# Side-chain swaps in a nanobody against a Methanocorpusculum adenylyltransferase

Target, a protein adenylyltransferase from Methanocorpusculum sp. (possibly one domain of it): MRDHVLSLLAEHIQEIRTRFGIDTLQLFGSVSRGEDTPLSDIDLLYTFQPGALSLEHVAGLEDYLEDLFERRVDLVSRKWINPYFRDTVLREAISV

Starting binder, a 121-residue nanobody (VHH): QVQLQESGGGLVQAGGSLRLSCAASGRTFIIRRAGWFRQAPGTEREFVAAIRWKGDSLYYADSVKGRFTISIDKAKNTVYLQMNSLKPEDTAVYYCAANIRALGSPLSLYWGQGTQVTVSS

A model of the two together, with the target as the first chain:
């Protein structure tokens, strides 16, 4: 399932960057560890291109990805990772 | 607001068959994916089977491949699990789960209450 998730993200990454002002996107959580099911949430870290920060971009990206994967997508700003979990999250993160 | 209701559980001898049903009901909603999980006493809930609501993608745990079949009836908002060649190891509470977008809510994972399946030797 991880390889399928990464493949779909890679297929769409240019549209994601262009439409939503995204600079980087990384997969983490249960999918990145291979511990997910077909119904599991998908956890992603994002950063914005310079000057592209927007709540509308985040909301639009969330809708786009939920349509793509047909399951909840949890978007977390890489800048605002909970410090308690930061090292674990970044260690398991996989760049798209 | 959206509820999942399982039915069809019971007691069956090893080698037997059961068919589980799970109906979704409530106000305006769209089902994207649905599936079945199970939990035996003292264990974590485990994945059994899943299906995309389009009907074109089916997923099975290795332990049930070739014995269990997942299917849907879109008109009834119902997902089924046909369980054949049942083994005592299949004894568990079976839970329906679905990725649902309900009116006014984000796409979320909903769970049923569970139905007991007991396979006797």
């Amino acid at each position: 399932m991880r390889d399928h998730v990464l493949s779909l993200l890679a297929e769409h990454i240019q549209e994601i960057r262009t439409r939503f002002g995204i600079d980087t996107l990384q997969l983490f959580g249960s999918v990145s560890r291979g511990e997910d099911t077909p119904l599991s949430d998908i956890d992603l870290l994002y950063t914005f291109q310079p000057g592209a920060l927007s709540l509308e971009h985040v909301a639009g990206l969330e809708d786009y990805l939920e349509d793509l994967f047909e399951r909840r997508v949890d978007l977390v700003s890489r800048k605002w990772i909970n410090p308690y979990f930061r090292d674990t999250v970044l260690r398991e993160a996989i760049s798209v | 607001q959206v509820q999942l209701q399982e039915s069809g559980g019971g007691l069956v001898q090893a080698g037997g068959s059961l068919r589980l049903s799970c109906a979704a009901s409530g106000r305006t909603f769209i089902i994207r994916r649905a599936g079945w999980f199970r939990q035996a006493p003292g264990t974590e809930r485990e994945f059994v089977a899943a299906i995309r609501w389009k009907g074109d993608s089916l997923y099975y745990a290795d332990s049930v491949k070739g014995r269990f079949t997942i299917s849907i009836d879109k008109a009834k908002n119902t997902v089924y699990l046909q369980m054949n060649s049942l083994k005592p190891e299949d004894t568990a509470v079976y839970y329906c789960a679905a990725n649902i977008r309900a009116l006014g809510s984000p796409l979320s994972l909903y769970w049923g209450q569970g139905t007991q399946v007991t396979v006797s030797s």

The site on the target combined a loop, Thr37–Pro38–Leu39, with an acidic helical patch around Glu66 and Asp67 and the following loop residues Glu70, Arg71 and Arg72. The nanobody approached it with its three CDR loops and with framework residues Phe37 and Phe47. Numbering is sequential along each chain rather than by an antibody scheme.

All structures and binding effects here were computed, not measured, and may be mistaken. Every swap was in the binder, and each design was made from and compared with the current lead, initially the starting nanobody.

## 1. p.Arg101His, p.Leu107Ala and p.Leu109Gly

These CDR3 swaps were together predicted to impair binding severely, and no reliable complex emerged. Arg101 had formed a salt bridge with the target's Glu66, Leu107 had packed against its Glu66, Glu70 and Arg71, and Leu109 had rested on its Leu39. The design gave up a dependable positive charge and much nonpolar surface at once, so no single swap could be blamed.

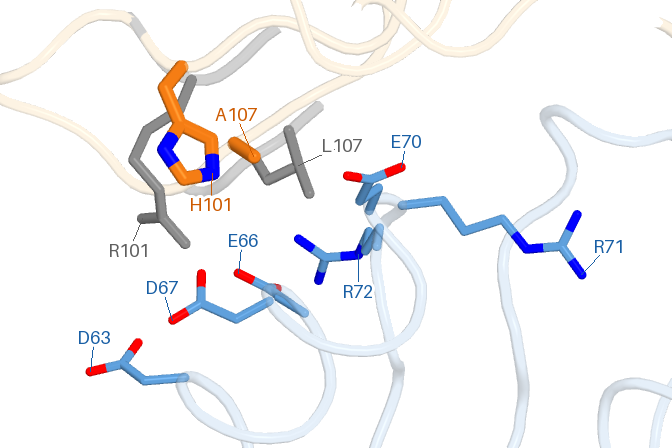
p.Arg101His and p.Leu107Ala overlaid on the earlier pose near target Glu66, Glu70 and Arg71, with old side chains gray, new ones orange and target residues blue. Dashes in these pictures mark polar contacts in a single prediction; the description keeps to bonds found in a majority of the models.

## 2. p.Ala97Leu

Predicted affinity decreased sharply with this swap at the base of CDR3. Ala97 had only grazed the target's Leu39, and the leucine variant could not be placed with confidence. The larger side chain may have crowded its neighbors in the binder. The starting nanobody remained the current lead.

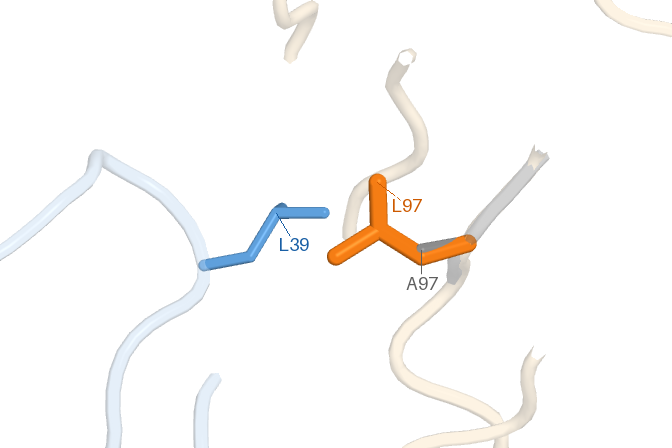
p.Ala97Leu overlaid on the earlier pose, beside target Leu39.

## 3. p.Pro106Lys

The modelled interface improved, and this design became the current lead. In CDR3, Pro106 had made only marginal contact with the target's Arg72. Lysine reached the target's Glu62, packing against it and forming a salt bridge. That pairing plausibly outweighed both the nearby like charge of Arg72 and the loss of a hydrogen bond from binder Arg33 to the backbone of target Phe69.

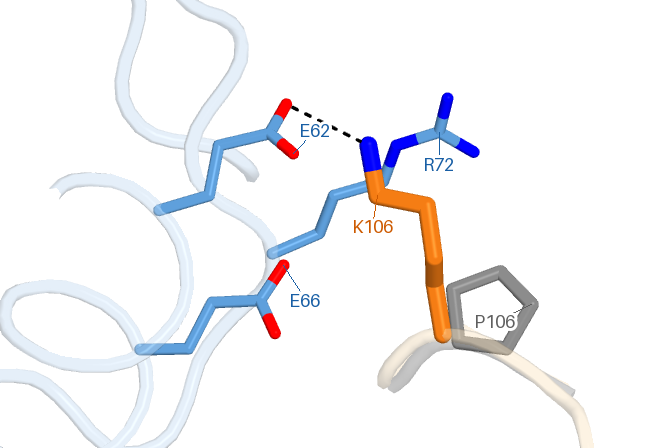
p.Pro106Lys with target Glu62, Glu66 and Arg72.

## 4. p.Arg52Tyr

This CDR2 swap was computed to be highly unfavorable. Arg52 had formed a salt bridge with the target's Glu70, which neutral tyrosine could not reproduce, and no dependable pose was found. With binder Arg32 and Arg33 also gathered around Glu70, the result suggested that this particular arrangement relied on Arg52.

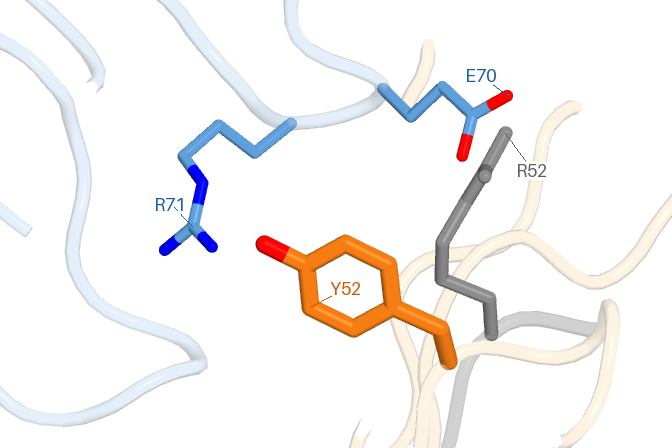
p.Arg52Tyr with target Glu70 and Arg71.

## 5. p.Ala98Trp

Tryptophan at this CDR3 position was predicted to be strongly deleterious. Ala98 had scarcely brushed the target's Leu39, and the variant had no trustworthy pose. So faint a contact could not explain the loss, but an indole ring may have disturbed the base of the loop.

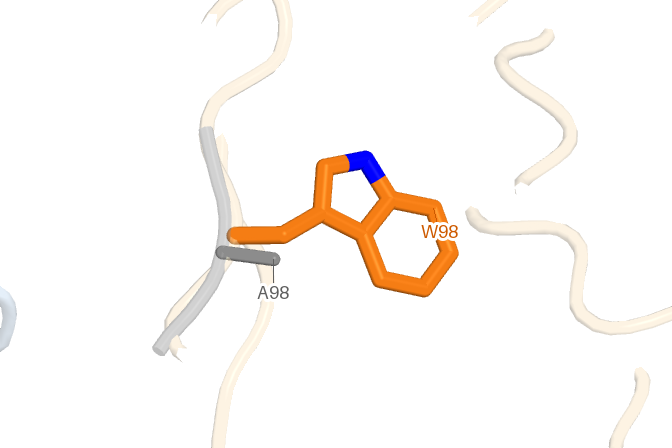
p.Ala98Trp, with no target residue near enough to be drawn.

## 6. p.Ala98Leu

With leucine at the same position, the modelled interface deteriorated greatly, again leaving the binder's placement uncertain. Since an aliphatic and an aromatic replacement had fared alike, limited room around Ala98 seemed a likelier cause than any particular chemistry toward the target's Leu39.

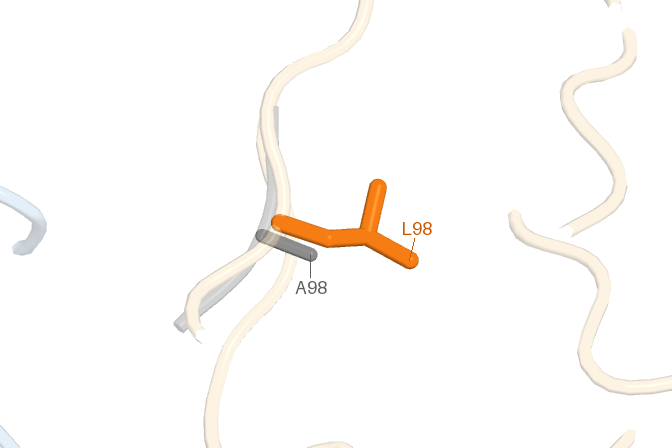
p.Ala98Leu, with no target residue within drawing range.

## 7. p.Leu109Ala

Shortening this CDR3 side chain caused a large decrease in predicted affinity. Leu109 had packed against the target's Leu39, and the alanine variant gave no convincing complex. This isolated a position from design 1 and suggested that the leucine-to-leucine contact was an important hydrophobic anchor, beyond the reach of a methyl group.

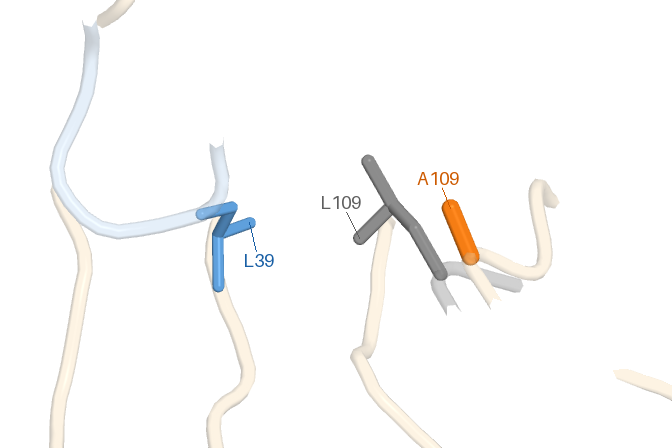
p.Leu109Ala beside target Leu39.

## 8. p.Arg32Leu

This CDR1 swap was predicted to be neutral, and the current lead was retained. Arg32 had formed salt bridges with the target's Asp67 and Glu70 and packed against Glu70. Leucine kept only the packing. Meanwhile, binder Arg101 picked up a salt bridge to Asp67, and binder Leu107 traded contact with Glu70 for contact with the target's Arg72. The charge at position 32 appeared dispensable, perhaps because Arg101 compensated.

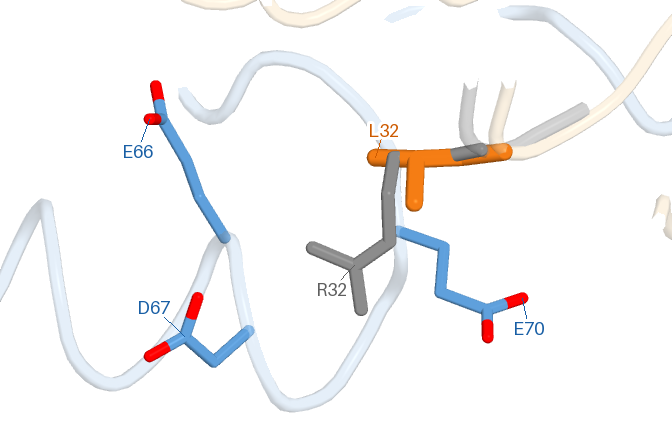
p.Arg32Leu with target Glu66, Asp67 and Glu70.

## 9. p.Arg32Asn

Asparagine in place of Arg32 was predicted to impair binding. Like leucine, it packed against the target's Glu70 without the salt bridges, and binder Leu107 again lost its Glu70 contact. Binder Arg33 regained its hydrogen bond to the backbone of target Phe69, but Arg101 gained no bridge to Asp67. The missing compensation, or asparagine's smaller nonpolar surface, may have separated this result from the previous one.

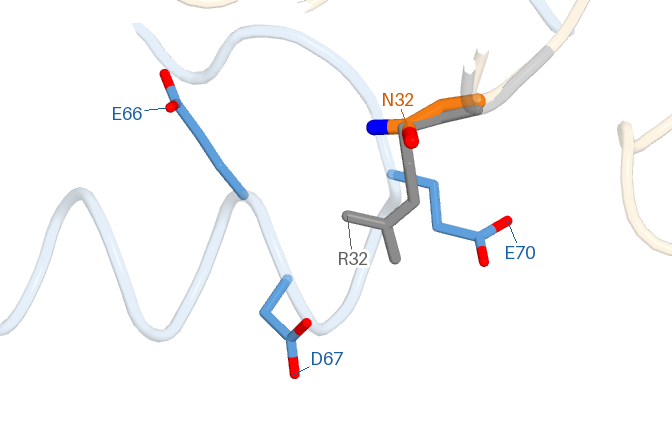
p.Arg32Asn with target Glu66, Asp67 and Glu70.

## 10. p.Tyr59Lys, p.Asn99Ser and p.Leu107Ile

The combination was computed to be very unfavorable and yielded no reliable pose. In CDR2, Tyr59 had lain against the target's Pro38. In CDR3, Asn99 had packed on the target's Leu39 and hydrogen-bonded to its backbone, while Leu107 had covered its Glu66, Glu70 and Arg71. Loss of the ring, serine's shorter reach and isoleucine's different branching could each have contributed.

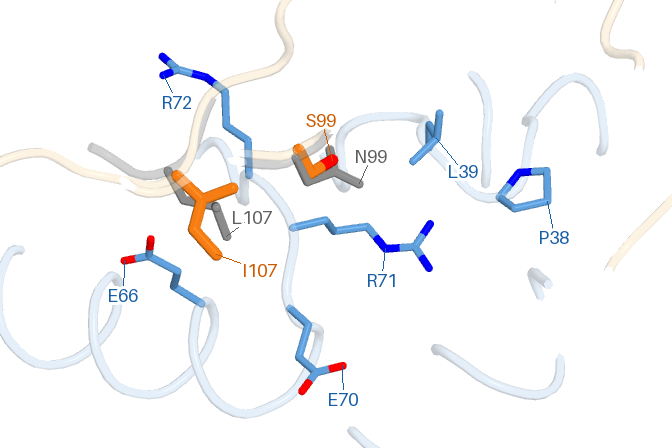
p.Leu107Ile and p.Asn99Ser with target Pro38, Leu39, Glu66, Glu70 and Arg71.

## 11. p.Arg32Tyr, p.Leu58Thr and p.Leu107Arg

Predicted affinity decreased steeply, and the complex could not be modelled with confidence. Leu58 in CDR2 had made no persistent target contact. The other swaps removed the salt bridges from Arg32 to the target's Asp67 and Glu70, and put a positive charge where Leu107 had packed beside the target's Arg71. Repulsion there was conceivable, although the effects could not be separated.

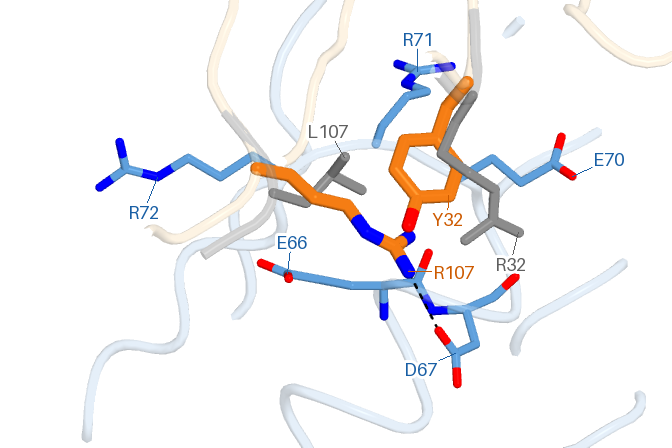
p.Leu107Arg and p.Arg32Tyr with target Glu66, Asp67, Glu70, Arg71 and Arg72.

## 12. p.Ala50Ile, p.Leu107His and p.Ser108Leu

Together these swaps were predicted to be severely deleterious, with no credible pose. Ala50 in CDR2 had sat against the target's Pro38 and Leu39, where isoleucine may have been too bulky. Histidine made position 107 more polar, and leucine enlarged Ser108, a CDR3 residue that had hardly reached the target's Arg72. Which swap mattered most remained unresolved.

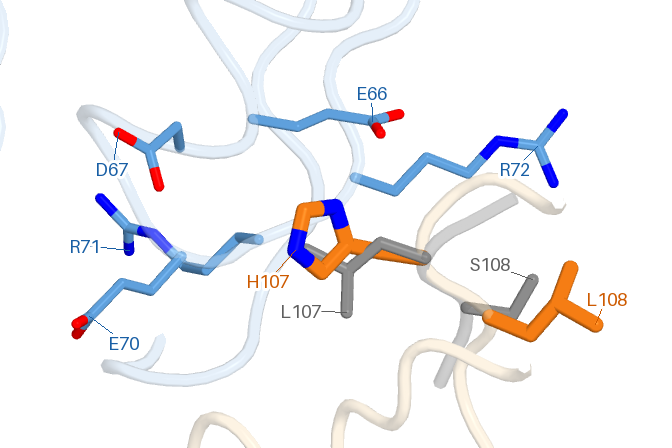
p.Leu107His and p.Ser108Leu overlaid on the earlier pose near target Glu66, Glu70, Arg71 and Arg72.

## 13. p.Arg32Lys, p.Arg33Lys and p.Leu109Phe

The modelled interface deteriorated drastically, and no pose was well supported. Arg33 in CDR1 had joined Arg32 in pairing with the target's Glu70, while also packing on its Leu39 and hydrogen-bonding to its Pro38 backbone. The lysines preserved charge but not arginine's hydrogen-bonding geometry, and phenylalanine changed the shape that position 109 presented to Leu39. Conserving charge and hydrophobic character was not enough in this combination.

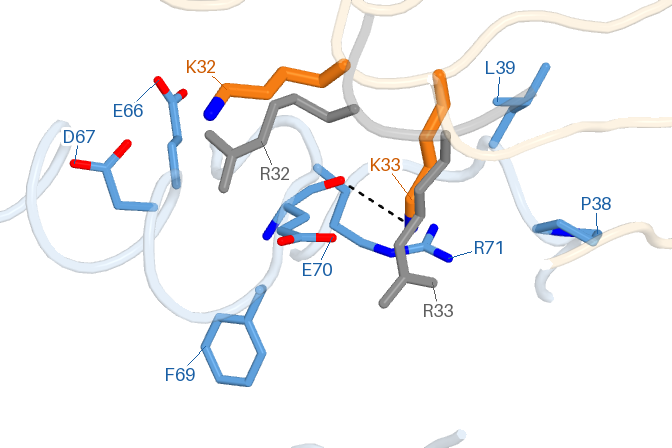
p.Arg33Lys and p.Arg32Lys with target Pro38, Leu39, Asp67, Glu70 and Arg71.

## 14. p.Arg32Tyr, p.Arg52Trp and p.Leu107Trp

These aromatic swaps were predicted to impair binding greatly, although a pose was obtained. Tyr32 packed against and hydrogen-bonded to the target's Glu70, Trp52 lay on its Pro38, and Trp107 touched the same target residues as the leucine had. Binder Arg33 shifted its backbone hydrogen bonding from the target's Pro38 to Phe69 and Glu70, and binder Arg101 gained a salt bridge to Asp67. The salt bridges lost at positions 32 and 52, or the added bulk, may have outweighed these contacts.

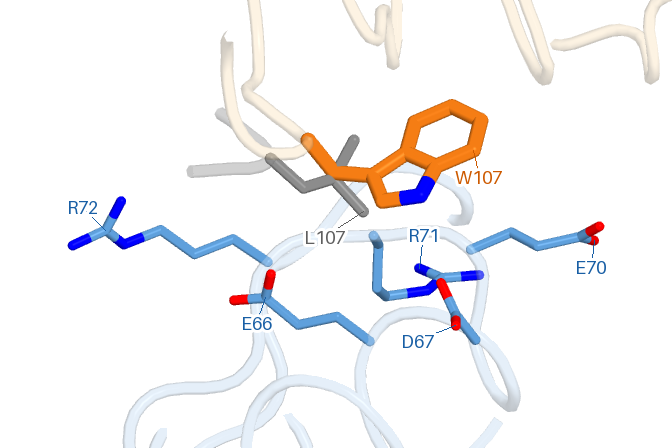
p.Leu107Trp with target Glu66, Glu70, Arg71 and Arg72.

## 15. p.Gly55Ser

This CDR2 swap was predicted to be beneficial and was carried into the current lead alongside Lys106. Neither glycine nor serine made a stable contact with the target, so the contacts did not explain the gain. Serine may have steadied the loop by restricting its backbone.

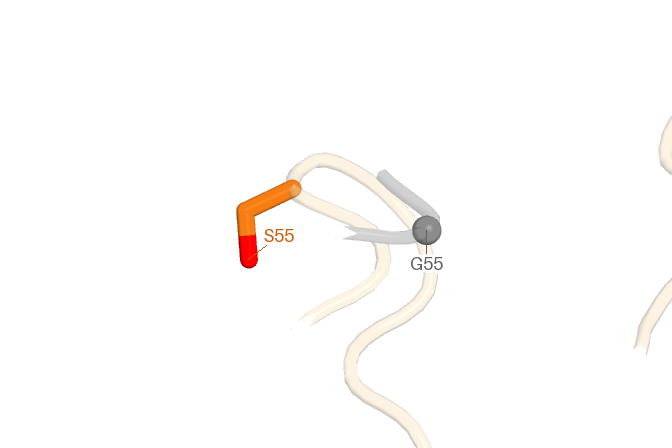
p.Gly55Ser with the old binder overlaid on the new pose and no target residue near enough to be drawn.

## 16. p.Tyr59Phe

Predicted affinity was essentially unchanged, and the current lead kept tyrosine. Both side chains packed against the target's Pro38. Proline rings sit well against aromatic faces, and the ring at position 59 appeared sufficient without its hydroxyl.

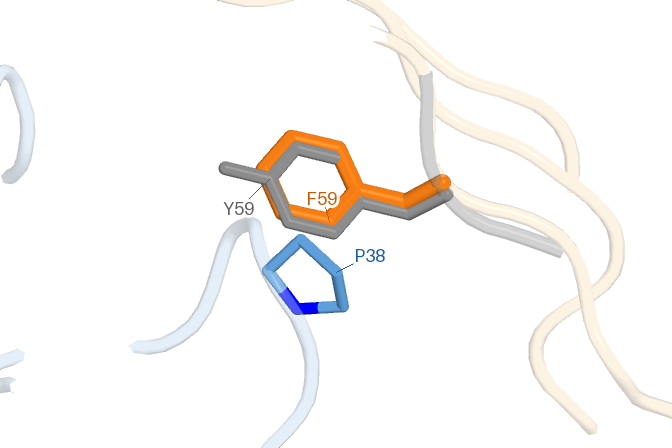
p.Tyr59Phe beside target Pro38.

## 17. p.Arg32Tyr, p.Arg33Ser and p.Arg52Tyr

This set was computed to be favorable and became the current lead. The arginines' salt bridges to the target's Glu70 disappeared, as did that from Arg32 to its Asp67, but so did the close approach of Arg33 to the target's like-charged Arg71. Tyr32 packed against the target's Glu66 and Glu70, and Ser33 hydrogen-bonded to the Glu70 backbone. Tyr52 packed on the target's Pro38 and Glu70 and hydrogen-bonded to its Pro38 backbone and to Arg71.

The surrounding binder residues adjusted. The backbone of Trp53 and Lys54 now hydrogen-bonded to Glu70, Ala50 shifted from Pro38 to Leu39, and Asn99 and Leu107 lost their packing on Leu39 and Glu70, respectively.

The same p.Arg52Tyr swap had been predicted to be highly deleterious in design 4. One interpretation was that shrinking residue 33 made room for the tyrosine, which took over the hydrogen bond to Pro38. Ser55 was also present by now, however, and no swap could be credited alone.

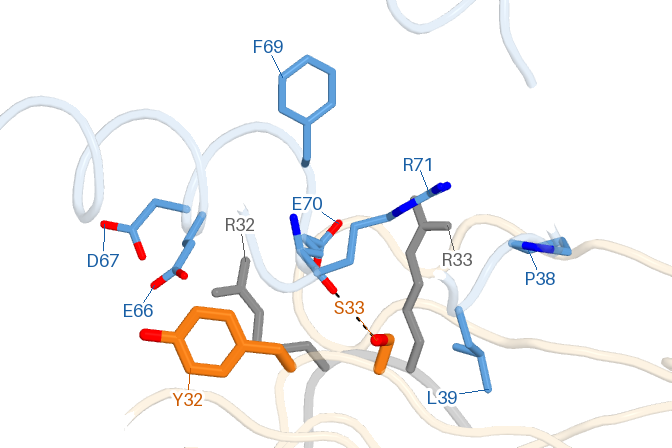
p.Arg33Ser and p.Arg32Tyr with target Pro38, Leu39, Glu66, Asp67, Glu70 and Arg71.

## 18. p.Lys106Pro

Restoring proline was predicted to be neutral, so lysine stayed. In the current lead, Lys106 no longer bridged to the target's Glu62 and merely lay near its like-charged Arg72, which proline touched only lightly. The advantage seen in design 3 thus seemed to depend on a pose that put Glu62 within reach.

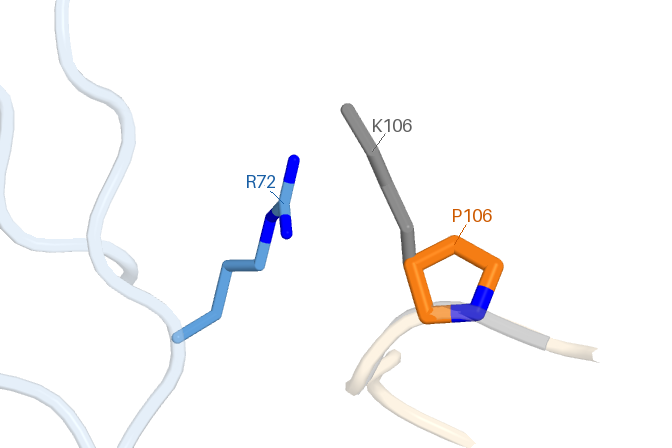
p.Lys106Pro beside target Arg72.

## 19. p.Leu107Arg

Predicted affinity decreased substantially, and the swap was not kept. Leu107 had packed against the target's Glu66, Arg71 and Arg72, with a backbone hydrogen bond to Arg72. Arginine gained a salt bridge to Glu66 but lost the Arg71 packing and that hydrogen bond. Although binder Tyr52 gained packing on Arg71, Tyr32 lost its packing on Glu66 and Glu70, and Ser33 its hydrogen bond to Glu70. The long, charged side chain apparently fitted worse than leucine and unsettled CDR1.

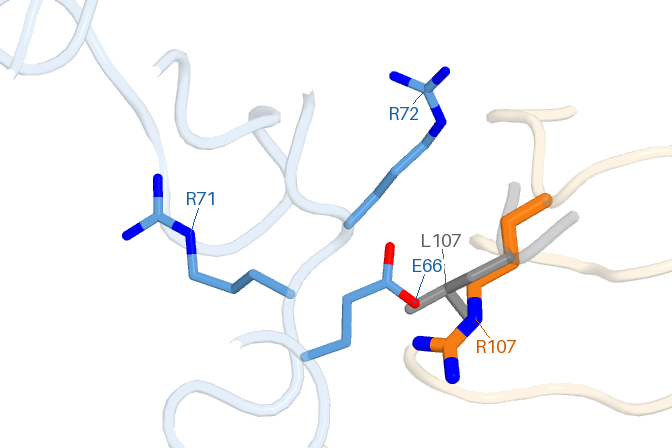
p.Leu107Arg with target Glu66, Arg71 and Arg72.

## The resulting nanobody and what the target favors

The best design overall was design 17: QVQLQESGGGLVQAGGSLRLSCAASGRTFIIYSAGWFRQAPGTEREFVAAIYWKSDSLYYADSVKGRFTISIDKAKNTVYLQMNSLKPEDTAVYYCAANIRALGSKLSLYWGQGTQVTVSS

It carried p.Arg32Tyr, p.Arg33Ser, p.Arg52Tyr, p.Gly55Ser and p.Pro106Lys. Its interface was modelled with confidence, and its predicted binding was far better than that of the starting nanobody.

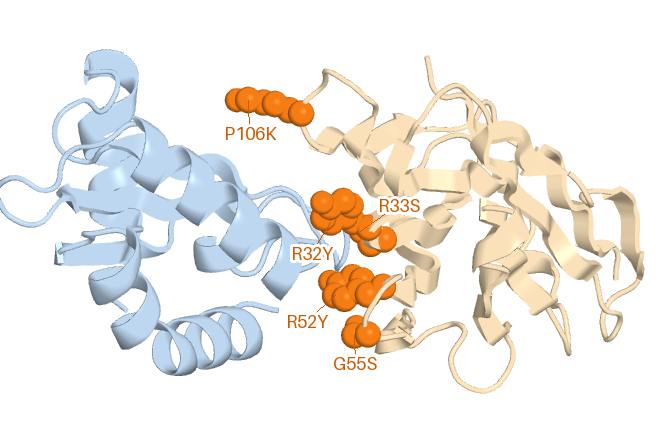
The whole complex, with the target pale blue, the binder pale orange and side chains that differ from the start as orange spheres.

At the target's Thr37–Pro38–Leu39 loop, the predictions favored close nonpolar packing. Binder Phe37, Phe47 and Ala50 supplied it, along with an aromatic ring at position 59, while Asn99 hydrogen-bonded to the Leu39 backbone. Leu109 was worth preserving on the evidence of the earlier designs, though it was not among the final model's contacts.

At the target's Glu70, the predictions favored neutral hydrogen-bond partners and aromatic packing over the original arginine cluster. Tyr32, Ser33 and Tyr52 were beneficial as a set, supported by the backbone of binder residues 53 to 55 and the Ser55 hydroxyl, which in the final model also reached Glu70.

Positive charge was retained at binder Arg101, which paired with the target's Asp63 and Glu66, whereas position 106 accepted lysine or proline. Position 107 favored leucine, lying against the target's Glu66, Arg71 and Arg72. Every design that replaced it was predicted to be much worse, although only arginine was tried alone.

The predictions argued against enlarging Ala97 or Ala98, trimming Leu109, replacing Arg52 without adjusting its neighbors, and trading well-fitted packing for an extra salt bridge.